User: The target is a TIGR01244 family protein from Gammaproteobacteria, possibly just one domain of it, and the binder is a 74-residue minibinder.

Target sequence: MDNKQLTPQLHVASQISKDDIAAIAAQGFKVILNNRPDGEGEDQPLAAEIEAEAKAHGIEYIYQPVVGTAITDEDVENFGNTIANNDGPIFAHCRTGTRCTILWMLSQAKNQSADELLATAAKAGYSLEQVRGRLEGLNKERAGSA

Starting binder sequence: GDEEIKKRLKKYKDPLILFYAYKYFKKKLPNLTLENFIKFSEKYVKEEGELALYELFEENPEKAEEKLKEFLKQ

Computed backbone of the complex, before any changes:
Amino acid sequence: MDNKQLTPQLHVASQISKDDIAAIAAQGFKVILNNRPDGEGEDQPLAAEIEAEAKAHGIEYIYQPVVGTAITDEDVENFGNTIANNDGPIFAHCRTGTRCTILWMLSQAKNQSADELLATAAKAGYSLEQVRGRLEGLNKERAGSA
Amino acid sequence: GDEEIKKRLKKYKDPLILFYAYKYFKKKLPNLTLENFIKFSEKYVKEEGELALYELFEENPEKAEEKLKEFLKQ
């Protein structure tokens, strides 16, 4: 498995299969958060199959599909709420981990600067400087608006 | 409708990425058609590769929009 740590509570990863669940459980993860819509790729396992295996290992499974091209404010809010409402550790995945990382950064923009968030993503292996403008916009919007 | 669009995109390894990208950009670019979206995508794959196309649409939609606008002017 190729999971990368963003925070002590949150790891991000590429697509998993049911065969990965035993190892995820052995690492102590309490939650799997799936941000990838079913049917996105030809070889993609069904979310329901992964969910069944997660439950067999005592892992809570949360399906919150997000379209990477069109990440909405609601997607960001839902992601932020999920990580805030679960004590973790949380294993979040999508196709490559990038979507989950962007969701995380956008969800944290109220409390962290774009520089801090991009540096955290980069340390985890996600070079996402193209998100800077959106992060800076959210930094200003949350600081000065209702 | 949507099933017909998805059938046109079945040749791609991750066709739903392109389906959602088309639906998103169609709303923003009135001159975008499925035909010229497919032509753009085929050209991009030939020049940059299929994985790069997915990365463009998923990770940099603002850049994708710029490239689509430029393509549509030709």

What does the site look like?

Advisor: It is mostly loops. One target loop carries R36 and an acidic, glycine-rich stretch from D38 to D43, and another presents V67, G68, T69 and A70. A third holds R95 and T96, beside the helical residues T98, R99, I102 and Q130. All structures and binding outcomes here come from prediction, not measurement.

User: How does the starting binder sit there?

Advisor: Binder K13 and D14, in a loop, and L16 and I17, in helix 2, meet the acidic loop. Further along helix 2, Y20, Y24 and F25 cover target V67 to A70. In helix 4, binder E58 pairs with target R95 and R99, while binder E59 hydrogen-bonds to target T98. This design is the reference until a candidate comes out ahead and replaces it.

User: What happens with the binder changes L16R and P61S?

Advisor: The candidate comes out far behind in the prediction. In the reference, binder L16 rests against target G39 and E40 and shares a backbone hydrogen bond with E40, while binder P61, in helix 5, lies against target T69. The candidate cannot be placed reliably, so its contacts are unknown, and either change could be responsible.

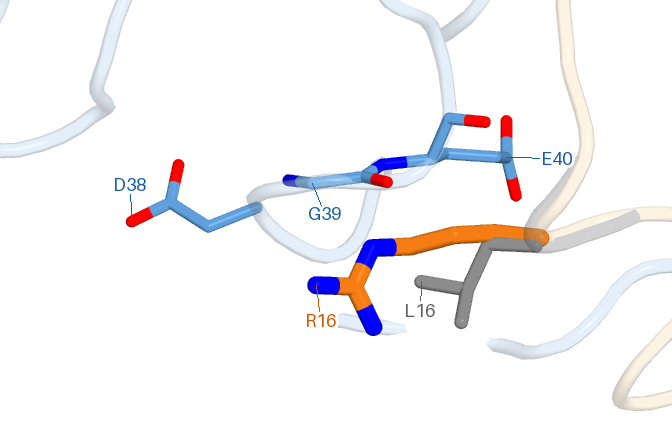
L16R overlaid on the reference pose, with the old side chain in gray, the new one in orange and target D38, G39 and E40 in blue. Here and below, any dashes link polar atoms that lie close in one sampled model; some don't hold up in repeat predictions, and the text doesn't count them.

User: And I17W with E58Q?

Advisor: That pair is predicted to bind much more weakly. Binder I17 ordinarily fits against target E40 and R95, where tryptophan may be too bulky, and glutamine removes the charge facing target R95 and R99. No dependable structure emerges to show whether either effect matters.

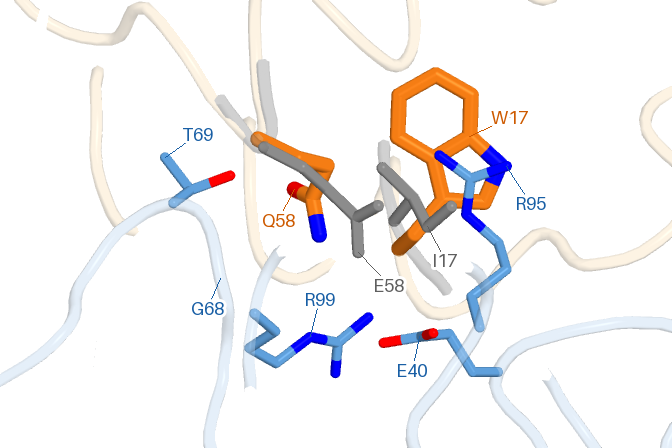
I17W and E58Q on the reference pose, with target E40, G68, T69, R95 and R99.

User: How about Y20F with E58Y?

Advisor: It is computed to be strongly unfavorable. Binder Y20, which lies against target V67, loses its hydroxyl, and a large neutral ring replaces the acid between the target arginines. Crowding there is plausible, but the binding arrangement is uncertain and the two changes are not separated.

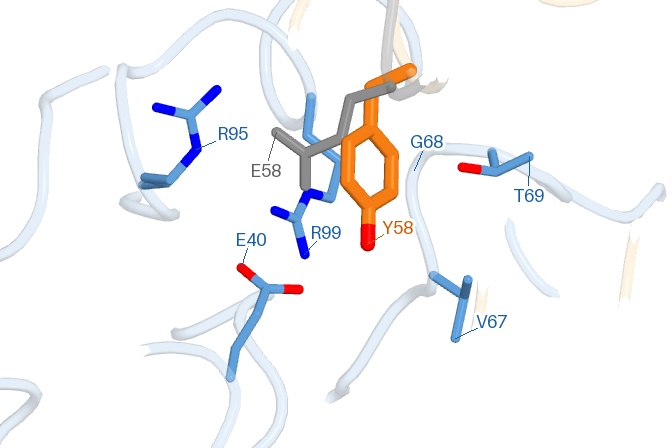
E58Y on the reference pose, with target E40, V67, G68, T69, R95 and R99.

User: What does Y20V do alone?

Advisor: It is predicted to be highly deleterious, leaving no trustworthy placement for the binder. Valine is much shorter than tyrosine and less suited to a helix, so it probably fails to cover target V67 and may also unsettle helix 2.

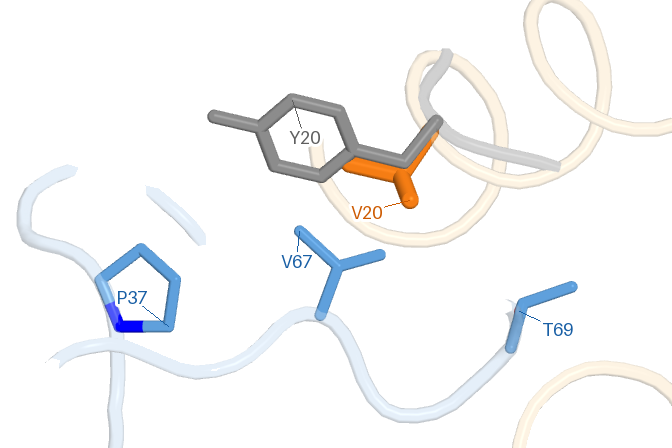
Y20V on the reference pose, near target P37, V67 and T69.

User: And L16K?

Advisor: This candidate falls far behind in the prediction, and its position on the target is unresolved. Lysine might seem a match for an acidic loop, but the leucine it replaces lies right against target G39 and E40. Together with the arginine candidate, this suggests that snug nonpolar packing matters more here than opposite charge.

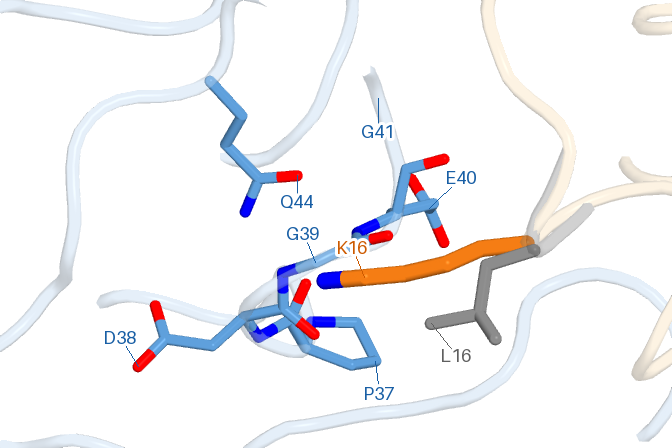
L16K on the reference pose, beside target P37 to G41 and Q44.

User: What about I17M with E59R?

Advisor: Predicted binding is much weaker. Flexible methionine replaces the branched side chain against target E40 and R95, and arginine replaces the acid bonded to target T98. A positive charge may be unwelcome so near the target arginines, though without a reliable complex neither change can be singled out.

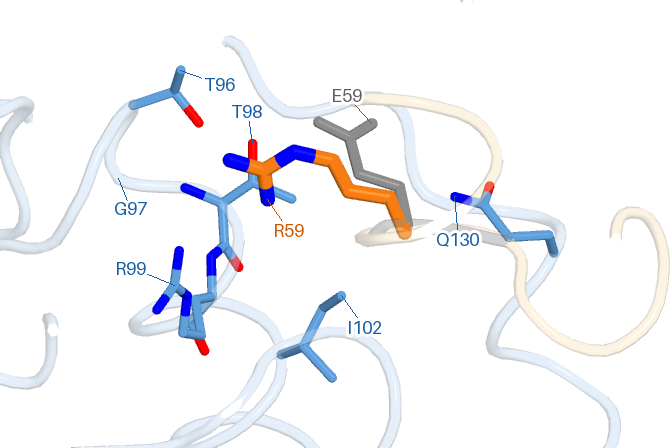
E59R on the reference pose, with target T96 to R99, I102 and Q130.

User: How do D14E and E55N fare?

Advisor: They come out ahead in the prediction, and this candidate becomes the reference. Binder E14 keeps the aspartate's salt bridge to target R36 and leans on R95 instead of G41, although it sits near the like charge of target E40. In helix 4, binder E55 only grazes target R95, whereas N55 hydrogen-bonds to it. Binder K13 loses its salt bridge to target D43. Closer engagement of R95 may explain the gain, but the credit belongs to the pair.

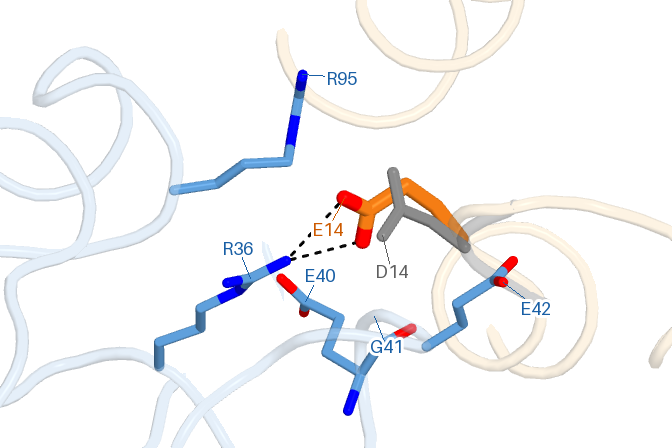
D14E with target R36, E40, G41, E42 and R95.

User: What follows from E14Y with N60Q?

Advisor: The pair is predicted to bind more weakly. Binder Y14 gives up the salt bridge to target R36, settling against G41 and D43 and hydrogen-bonding to D43. In the loop after helix 4, Q60 keeps little of the asparagine's contact with target Q130. Salt bridges appear from binder K13 to target D43 and from binder E59 to target R95, but binder L16 loses its backbone hydrogen bond to target E40, which may outweigh them.

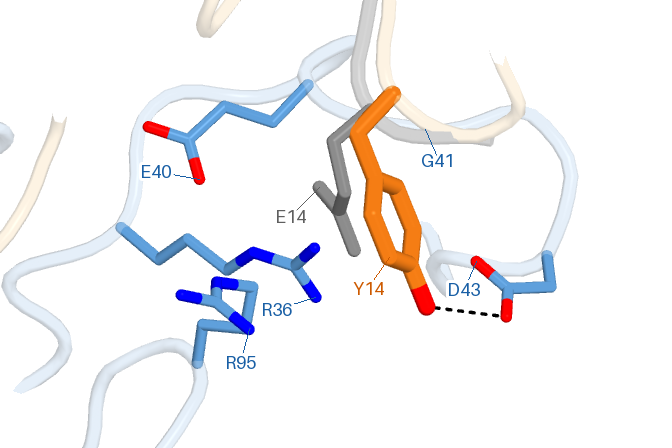
E14Y with target R36, E40, G41, D43 and R95.

User: And L51E?

Advisor: It is predicted to be beneficial and joins the reference. The leucine, in binder helix 4, hardly reaches target R95, while the glutamate forms a salt bridge with it. Because this change comes alone, the gain is its own, most likely from giving that arginine another acidic partner.

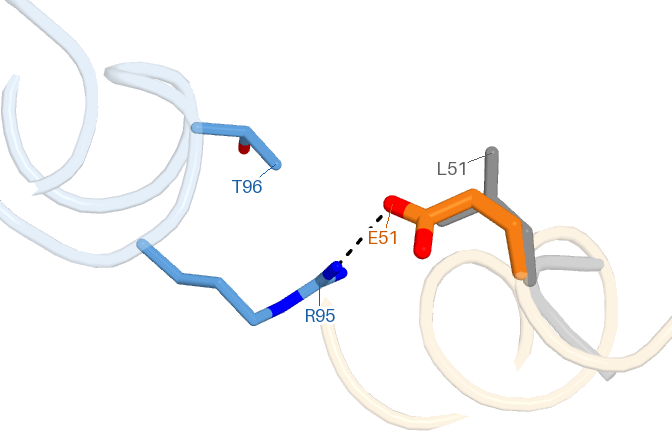
L51E beside target R95 and T96.

User: What about E14Q with E59K?

Advisor: The combination is computed to be unfavorable. Binder Q14 still touches target R95, but its link to target R36 becomes a hydrogen bond rather than a salt bridge. Binder K59 lies against target T98 and L128 and retains the backbone hydrogen bond to Q130, yet loses the hydrogen bond to T98. That loss, or a positive charge near the target arginines, could account for the result.

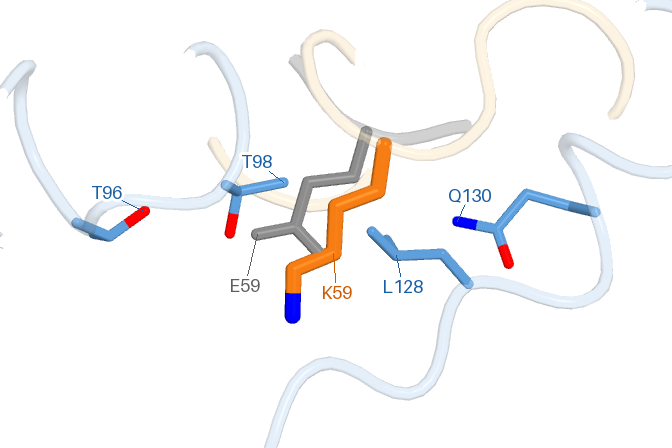
E59K with target T96, T98, L128 and Q130.

User: How does Y12K with Y24T compare?

Advisor: It comes out far behind in the prediction. Binder loop position 12 only brushes target E42 with either side chain. Binder Y24 covers target T69 and A70, whereas threonine reaches only T69, and the backbone hydrogen bond from binder F57 to target T69 disappears. A looser fit on this loop is a reasonable explanation, though Y12K might also affect the binder's own fold.

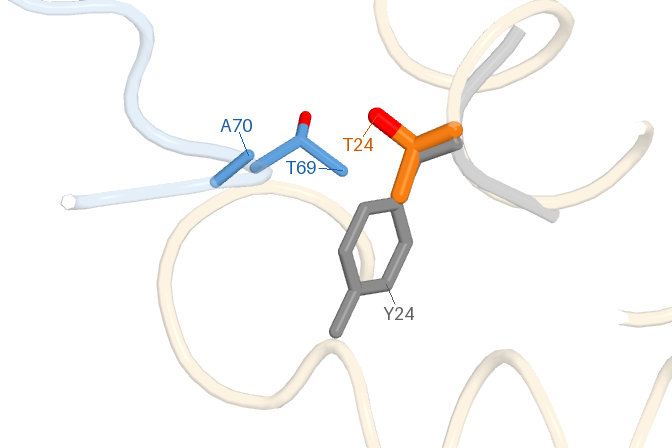
Y24T beside target T69 and A70.

User: And P15A with E58Q?

Advisor: Together they are predicted to be neutral, so the reference stays. At the start of binder helix 2, both proline and alanine make only glancing contact with the acidic loop. Binder Q58 loses the salt bridges to target R95 and R99 but hydrogen-bonds to E40 and R95, and binder P61 gains contact with target T69. Relief of repulsion from target E40 may offset the lost attraction, especially with binder E51 now pairing with R95.

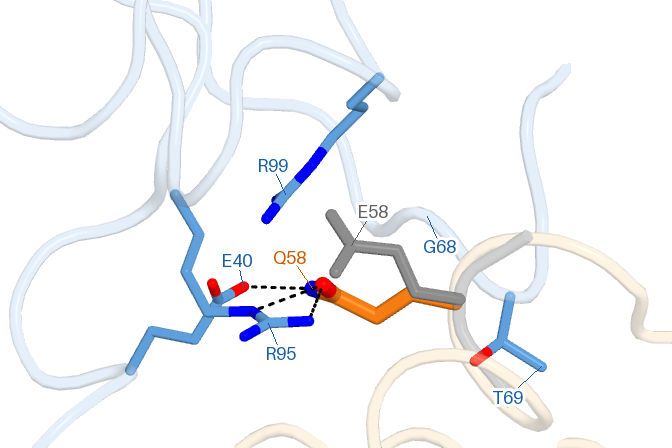
E58Q with target E40, G68, T69, R95 and R99.

User: What do K13N and Y20F do?

Advisor: They are predicted to weaken binding. Binder N13 preserves the backbone hydrogen bond to target E42, and binder F20 still rests on target V67, so the contacts do not explain the drop. The lysine's charge near the acidic loop or the tyrosine's hydroxyl might contribute.

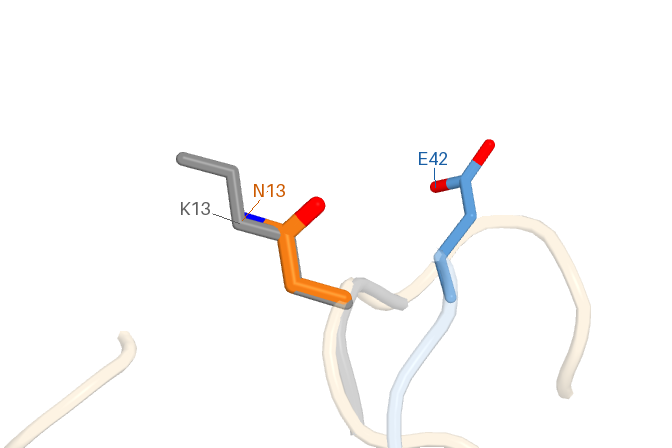
K13N beside target E42.

User: How about Y24I with E59R?

Advisor: This pair is predicted to be strongly deleterious. Binder I24 still touches target T69 and A70, and binder R59 keeps the links to target T98 and Q130 while adding a hydrogen bond to T96. The contacts offer no clear cause. Charge reversal near target R95 and R99 is one possibility, and loss of the broad aromatic surface is another.

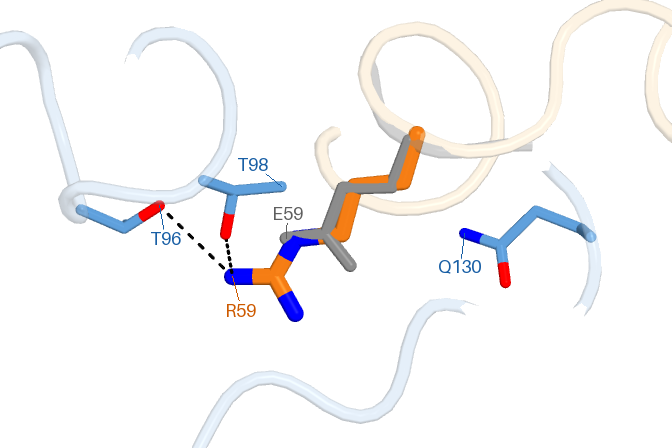
E59R with target T96, T98 and Q130.

User: And A21K with E51D?

Advisor: The candidate is predicted to bind far more weakly and has no well-defined placement. Binder A21, in helix 2, just skims target T69, and there may be no room for lysine. Aspartate at binder position 51 keeps the charge but may be too short to reach target R95.

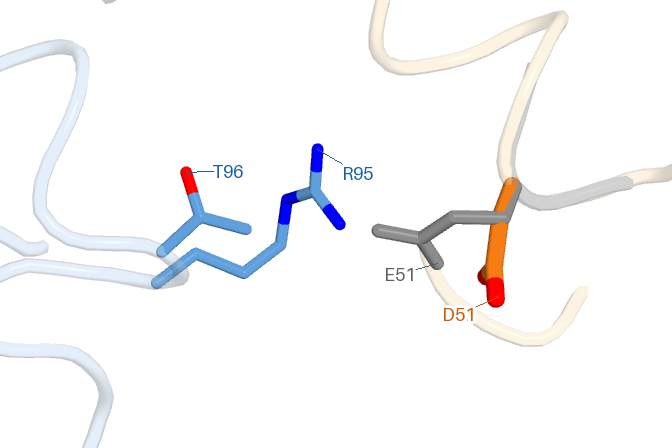
E51D on the reference pose, beside target R95 and T96.

User: What does E14S do alone?

Advisor: It comes out about level in the prediction and is not carried forward. Serine gives up the salt bridge to target R36 and the packing against R95, but also removes a negative charge near target E40. These effects may cancel. The salt bridge thus looks dispensable, which hints that the partner changes matter in the earlier pairs involving position 14.

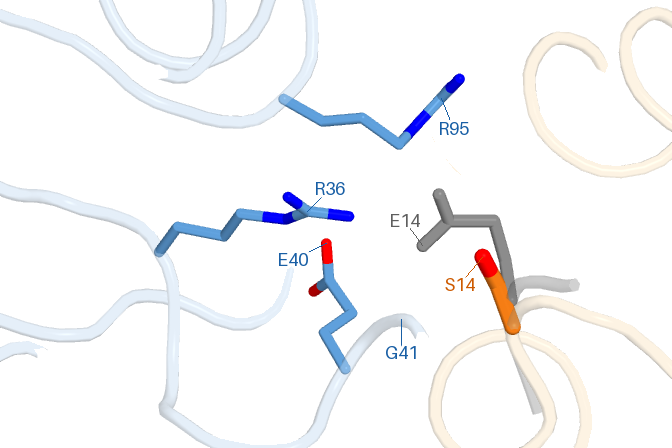
E14S with target R36, E40, G41 and R95.

User: What about A21H with E59Y?

Advisor: They are computed to be very unfavorable, with no credible bound arrangement. Histidine again enlarges the small binder residue near target T69, and tyrosine replaces the acid at target T98 with a bulky ring. Either could spoil the fit.

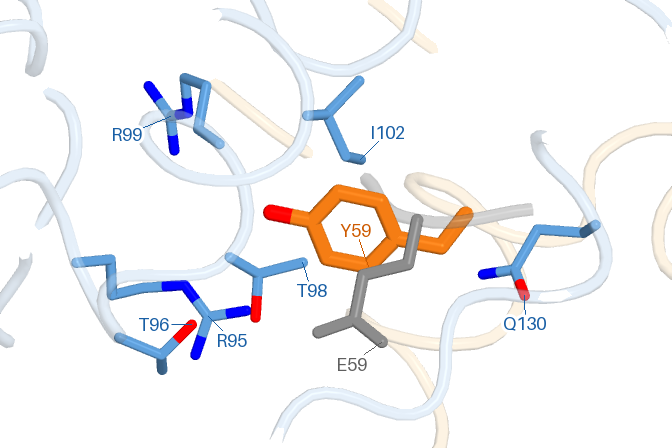
E59Y with target R95, T96, T98, R99, I102 and Q130.

User: And S41I with E58D?

Advisor: This candidate is predicted to bind more tightly and becomes the reference. Binder position 41, in helix 3, has no consistent target contact before or after. Binder D58 keeps the salt bridges to target R95 and R99 and remains near E40, but no longer presses on G68. Meanwhile, binder E59 gains a salt bridge to target R95 and a hydrogen bond to T96, and binder P61 meets target T69. The shorter acid may let helix 4 seat better, although I41 could act through the binder's fold.

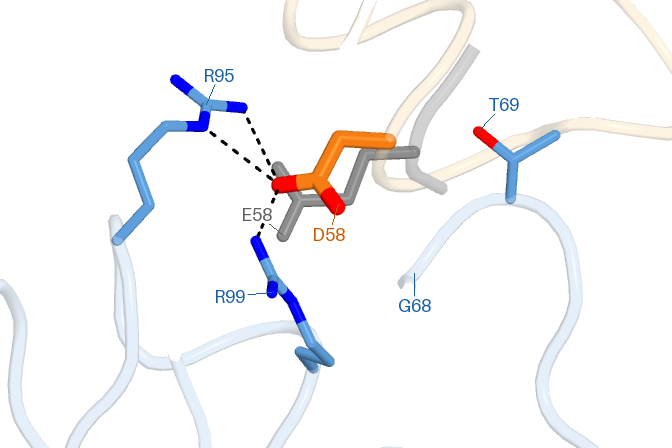
E58D with target G68, T69, R95 and R99.

User: Which design is best overall?

Advisor: That last candidate, which carries D14E, S41I, L51E, E55N and E58D. It comes out far ahead of the start in the prediction, with a confidently modelled interface.

Its sequence is: GDEEIKKRLKKYKEPLILFYAYKYFKKKLPNLTLENFIKFIEKYVKEEGEEALYNLFDENPEKAEEKLKEFLKQ

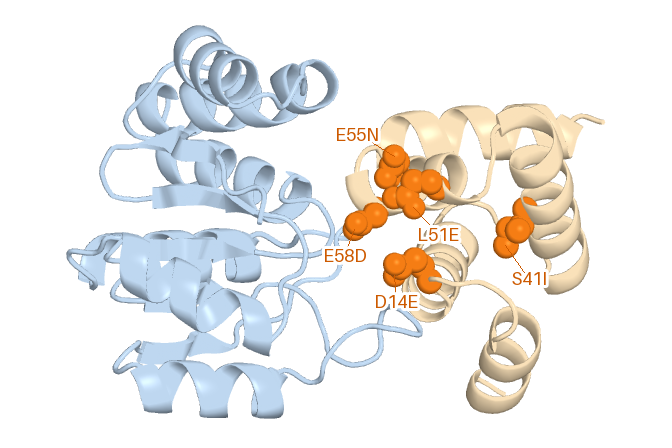
The whole final complex, with the target in pale blue, the binder in pale orange and side chains that differ from the start as orange spheres.

User: What does this target want from a binder?

Advisor: The predictions favor acidic and polar side chains around target R95 and R99: glutamate at binder positions 51 and 59, asparagine at 55 and aspartate at 58. E51 has the cleanest support, while position 58 also accepts glutamine in one pairing with E51 present.

Along helix 2, they favor nonpolar packing, with binder L16 and I17 against the acidic loop and the aromatics Y20, Y24 and F25 over target V67 to A70. Backbone hydrogen bonds tie binder K13, L16, F57 and E59 to target E42, E40, T69 and Q130, respectively. Binder position 14 is more forgiving, since serine does about as well as glutamate.

The clearest things to avoid are a positive charge at binder position 16 and a small branched residue at 20. Basic or aromatic residues at 59, larger ones at 21, and replacements for I17 or Y24 also look unfavorable in the predictions, though that evidence comes only from paired changes.